Client: My target is a DUF4259 domain-containing protein from Corynebacterium: MRSHPVHFPCLICTFMGTWDVGPFDNHAACEVLAAIRDGSFDLDTFKKSCVDSPIDVDDAGVIIALGALATTPENRLPAGISADDVKVLRTPQTRAWLRKKINTAMEPNSSLIYALWETTGELELWLRRTRAALP

The starting binder is a nanobody: EVQLVESGGGLVQPGGSLTLSCAASGFTVSRYILAWYRQAPGKKRELVAFISVTGNTSYMDSVKGRFTISRDNAKNSVYLQMNSLRAEDTAVYYCAAFRPGLRDSSWGQGTLVTVSS

How does it sit?

Consultant: Numbering each chain sequentially, the binder's Ile33, Leu47, Phe50 and Phe98 cover a nonpolar patch formed by target Pro54, Leu112, Ala115 and Leu116. Binder Tyr37 hydrogen-bonds to target Asp56, binder Ser58 to the backbone of target Asn109, and binder Lys44 pairs with target Asp59. In the binder's CDR3 loop, Pro100 meets target Thr119 and Arg103 meets target Met16 and Thr18. All structures and effects on binding here are computed, not measured.

Client: Is glycine in place of the binder's Ile33 likely to strengthen binding?

Consultant: No, it is predicted to weaken it greatly. This CDR1 isoleucine rests against target Ala115 and Leu116, and with glycine the binder has no reliable placement. Removing the side chain probably leaves a gap over the nonpolar patch.

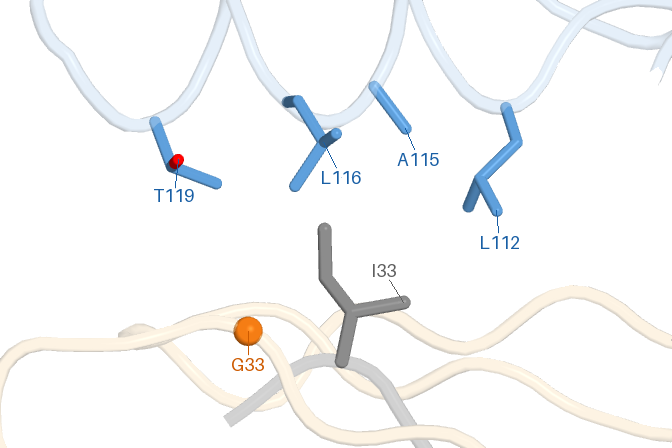
Glycine in place of Ile33, with the old side chain gray, the new residue orange, and target Leu112, Ala115, Leu116 and Thr119 blue. Only one of the repeated predictions is pictured each time, with dashes for its possible hydrogen bonds; some don't hold up in repeat predictions, and the text doesn't count them.

Client: Does methionine in place of Phe50, with tyrosine in place of Arg103, improve complementarity?

Consultant: No, predicted binding worsens. In CDR2, methionine keeps the phenylalanine's contacts with target Ser111 and Leu112 but loses Pro54. Tyrosine meets target Gly17 and Thr18 instead of Met16 and Thr18, and the binder shifts. Losing an aromatic ring against proline may matter, but either mutation could be responsible.

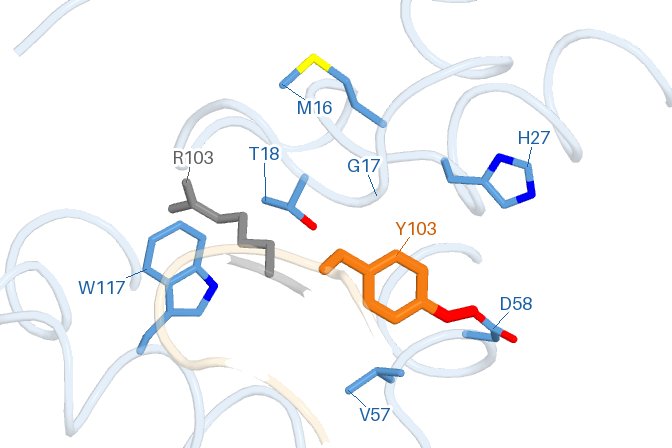
Tyrosine in place of Arg103, with target Met16, Gly17 and Thr18.

Client: Is valine in place of Ile33, with tyrosine in place of Ser105, better, worse or the same as the parent sequence?

Consultant: Better, by prediction, so this becomes the parent sequence. The binder resettles, and valine reaches target Leu112 as well as Ala115 and Leu116. Position 105 in CDR3 has no lasting contact before or after. A smaller branched side chain may fit the helix more neatly, though this trial does not separate the mutations.

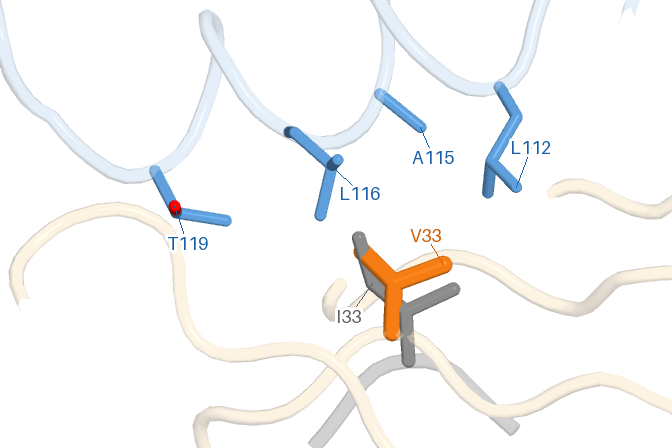
Valine in place of Ile33, with target Leu112, Ala115 and Leu116.

Client: Is threonine in place of Ser52 deleterious to binding?

Consultant: No, it is predicted to be neutral, and the parent sequence stays. This CDR2 serine grazes target Ala115 and Glu118, while threonine grazes only Ala115. The extra methyl group seems to add little.

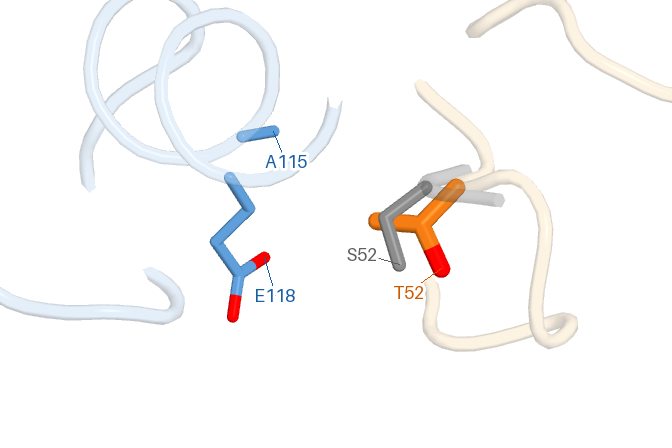
Threonine in place of Ser52, with target Ala115 and Glu118.

Client: Would valine in place of Leu102 hurt how the binder sticks?

Consultant: No, no real effect is expected. The binder moves, but neither residue at this CDR3 position holds a contact with the target, which may be why shortening it matters little. Leucine stays.

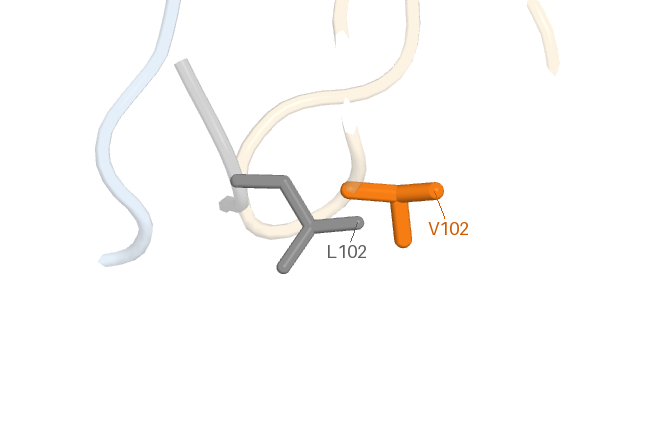
Valine in place of Leu102, with no target residue near enough to show.

Client: Is arginine in place of Tyr105 likely to strengthen binding?

Consultant: No, the prediction is neutral. Tyrosine has no stable partner, whereas arginine forms a salt bridge with target Asp56 as the binder repositions. The cost of drawing both charges out of water may offset their attraction. The mutation is not kept.

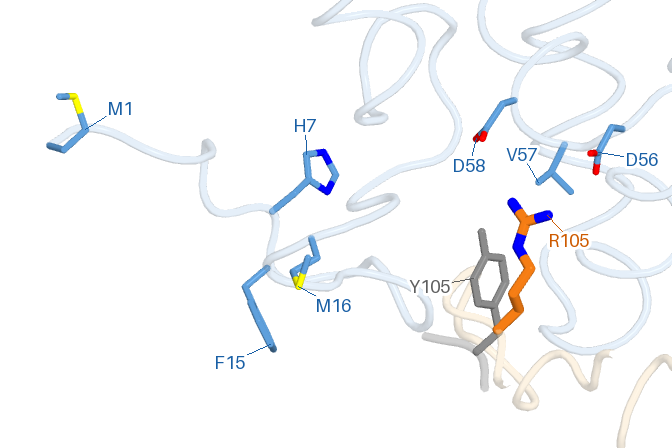
Arginine in place of Tyr105, with target Asp56, Val57 and Asp58.

Client: Does threonine in place of Leu102 improve the fit at the interface?

Consultant: No, computed binding is about unchanged, so the parent sequence stands. Threonine brushes target Met16, where leucine has no regular contact. The binder also shifts, bringing its Asp61 near target Asp52, and these like charges could cancel any small gain.

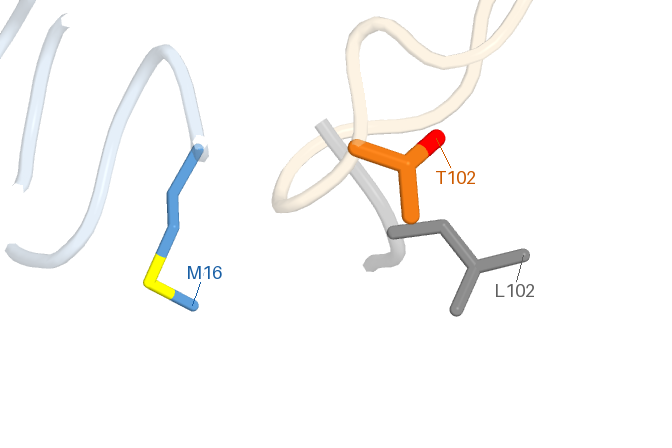
Threonine in place of Leu102, with target Met16.

Client: How does lysine in place of Arg103, with serine in place of Asp104, compare with the parent sequence?

Consultant: About the same in the predictions, and neither is kept. Arginine skims the target from Met16 to Asp20, and aspartate has no consistent partner. Both replacements only skim target Phe15 and Met16, so this stretch of CDR3 remains loosely engaged.

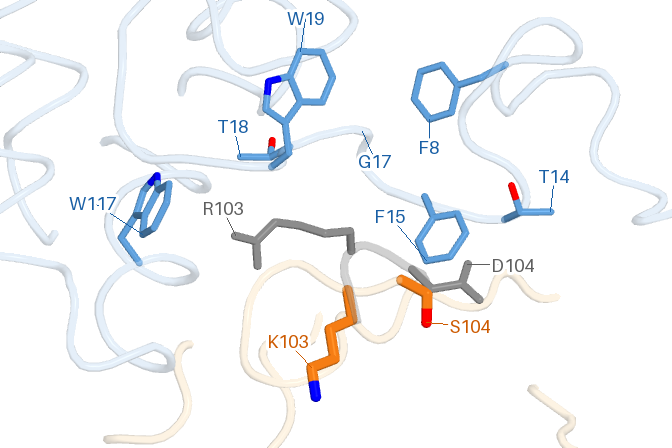
Lysine in place of Arg103 and serine in place of Asp104, with target Phe15, Gly17, Thr18 and Trp19.

Client: Is arginine in place of Ser58, with glycine in place of Ser106, deleterious?

Consultant: Yes, it is predicted to be severely so. In CDR2, arginine keeps serine's hydrogen bond to the target Asn109 backbone, adds one to target Ser53, and presses against Pro54 and Asn109. Binder position 106 stays unengaged, and the binder's placement changes. These contacts do not explain the loss, and neither mutation can be singled out.

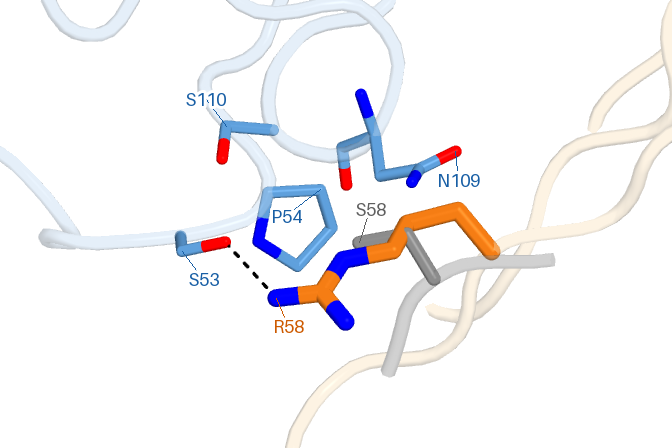
Arginine in place of Ser58, with target Ser53, Pro54 and Asn109.

Client: Would leucine in place of Asp104 hurt binding?

Consultant: Yes, it is predicted to hurt. Unlike the unengaged aspartate, leucine lies against target Phe8 and Leu11, and binder Ser58 gains packing with target Asn109. The added contacts do not account for the decline; perhaps CDR3 prefers a polar residue here.

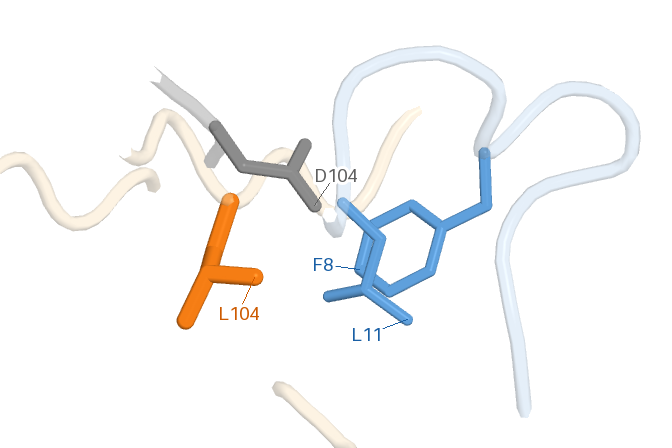
Leucine in place of Asp104, with the old binder overlaid on the new pose beside target Phe8 and Leu11.

Client: Is threonine in place of Asn56, with arginine in place of Phe98, likely to strengthen binding?

Consultant: No, weaker binding is expected. In CDR2, threonine turns a faint contact with target Asn109 into a closer one. In CDR3, arginine keeps target Leu116 but trades Leu112 for Val57, and the binder moves. A charge on the nonpolar patch is a plausible cause, though it is not tested alone.

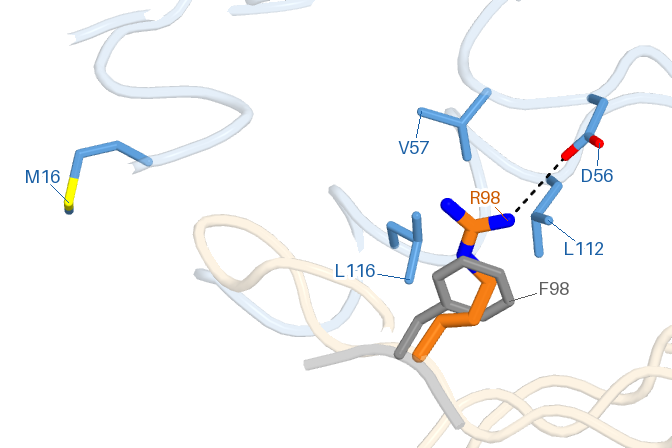
Arginine in place of Phe98, with target Val57, Leu112 and Leu116.

Client: Does methionine in place of Phe98, with valine in place of Tyr105, improve complementarity?

Consultant: No, modelled binding is much the same, and the parent sequence stays. As the binder adjusts, methionine retains target Leu112 but loses Leu116, while valine gains a glancing contact with target Phe15. Staying nonpolar may be what makes methionine tolerable.

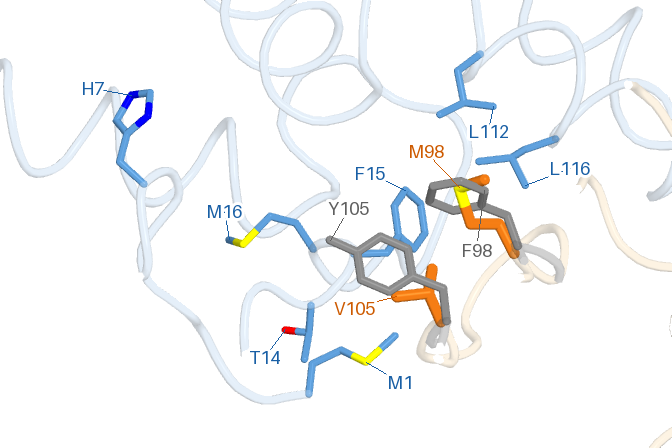
Methionine in place of Phe98 and valine in place of Tyr105, with target Phe15, Leu112 and Leu116.

Client: Is glycine in place of Arg103, with serine in place of Tyr105, better, worse or the same?

Consultant: Better, as predicted, making this the new parent sequence. Arginine's light contacts along target Met16 to Asp20 give way to equally light ones with target Thr14, Phe15 and Met16. Binder position 105, back to its starting serine, still has no firm partner. The binder shifts, and glycine's flexibility may let CDR3 settle more comfortably, but the credit belongs to the pair.

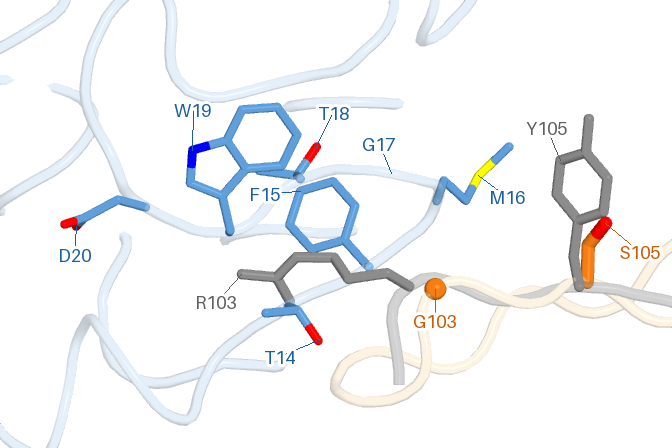
Glycine in place of Arg103 and serine in place of Tyr105, with target Thr14 through Asp20.

Client: Is lysine in place of Tyr59 deleterious?

Consultant: No, it is computed to be neutral and is not carried forward. Either CDR2 side chain only grazes target Ser53 and Pro54. Binder Lys44 regains its salt bridge with target Asp59, without evident benefit.

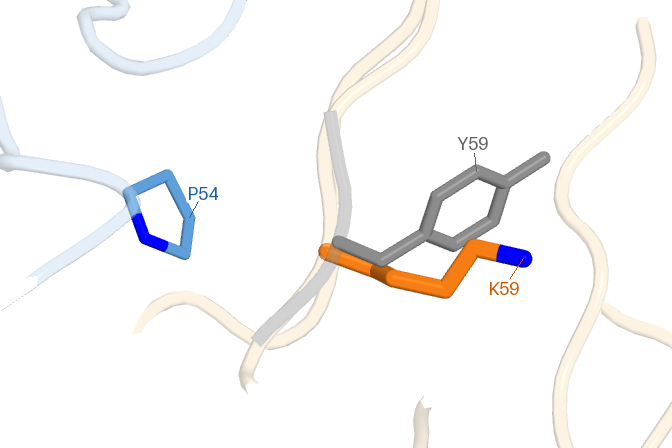
Lysine in place of Tyr59, with target Pro54.

Client: Would threonine in place of Leu102 hurt how the current parent sequence sticks?

Consultant: No, it is actually predicted to help, and it joins the parent sequence. This position's backbone hydrogen bond moves from the backbone of target Thr14 to that of Thr18. Elsewhere, binder Val33 regains target Leu112, binder Thr54 hydrogen-bonds to target Glu118, and binder Gly101 bonds backbone to backbone with target Leu116.

The same mutation is neutral alongside binder Arg103 and Tyr105, so its value depends on its neighbours. Possibly the more flexible loop lets the smaller, polar threonine settle in a way that improves the wider fit.

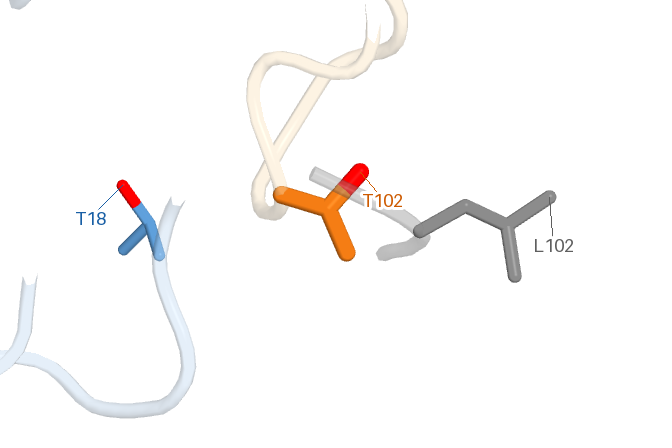
Threonine in place of Leu102, with the old binder overlaid on the new pose beside target Thr18.

Client: Is arginine in place of Ser52, with glutamine in place of Gly101, likely to strengthen binding?

Consultant: No, it is predicted to weaken it. Where serine grazes target Ala115 and Glu118, arginine meets target Pro108, hydrogen-bonds to Asn109 and forms a salt bridge with Glu118. Glutamine keeps the backbone bond to target Leu116 and adds contact with Trp117. However, binder Thr54 loses its bond to target Glu118. Arginine may compete for that partner, or glutamine may strain CDR3.

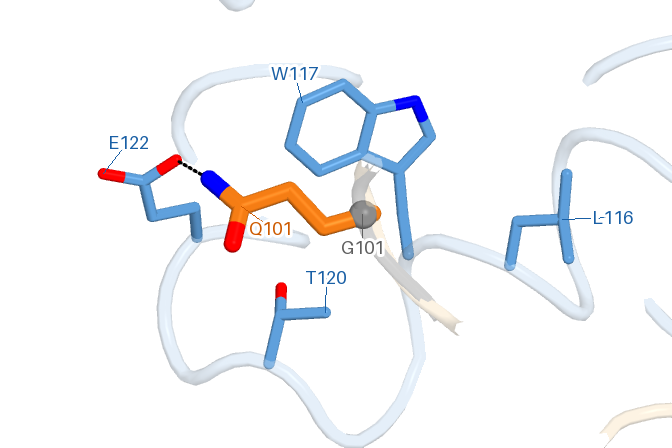
Glutamine in place of Gly101, with target Leu116, Trp117 and Thr120.

Client: Does tryptophan in place of Arg99, with glutamine in place of Gly101, improve the fit?

Consultant: No, computed binding worsens. In CDR3, tryptophan only brushes target Leu116, as arginine does. Glutamine now rests against target Thr120, and the backbone bond to Leu116 is lost. Both trials with this glutamine fare worse, suggesting that glycine suits the loop, though neither isolates it.

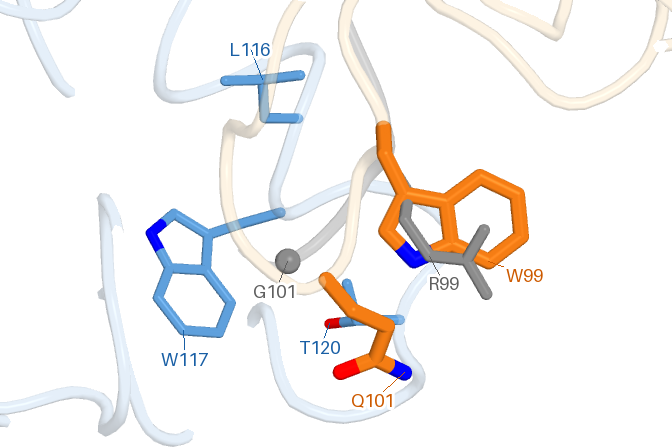
Tryptophan in place of Arg99 and glutamine in place of Gly101, with target Leu116, Trp117 and Thr120.

Client: Which design ranks highest overall?

Consultant: The one with valine in place of Ile33, threonine in place of Leu102 and glycine in place of Arg103. Its interface is modelled with confidence, and it is predicted to bind far better than the start: EVQLVESGGGLVQPGGSLTLSCAASGFTVSRYVLAWYRQAPGKKRELVAFISVTGNTSYMDSVKGRFTISRDNAKNSVYLQMNSLRAEDTAVYYCAAFRPGTGDSSWGQGTLVTVSS

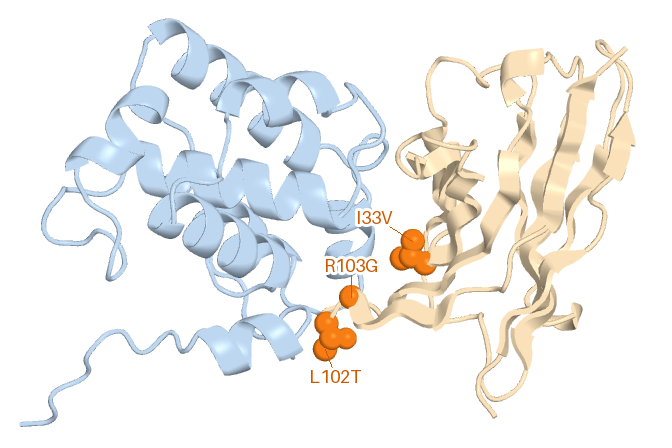
The whole final complex, with the target pale blue, the binder pale orange, and side chains that differ from the start as orange spheres.

Client: What does this target want from a binder?

Consultant: The predictions favor nonpolar cover over target Pro54, Leu112, Ala115 and Leu116, supplied by binder Val33, Leu47, Phe50 and Phe98, with binder Val53 against target Thr119. Around that patch they favor uncharged hydrogen-bonding side chains: binder Tyr37, Thr54 and Ser58 engage target Asp56, Glu118 and the Asn109 backbone, respectively. In CDR3 they favor the small residues Gly101, Thr102 and Gly103, the first two bonding through their backbones to target Leu116 and Thr18.

On the binder, they argue against glycine at 33 and leucine at 104. Less certainly, since these come in paired mutations, they disfavor arginine at 52, 58 or 98, methionine at 50 and glutamine at 101. Extra contacts or salt bridges alone are no assurance of better predicted binding.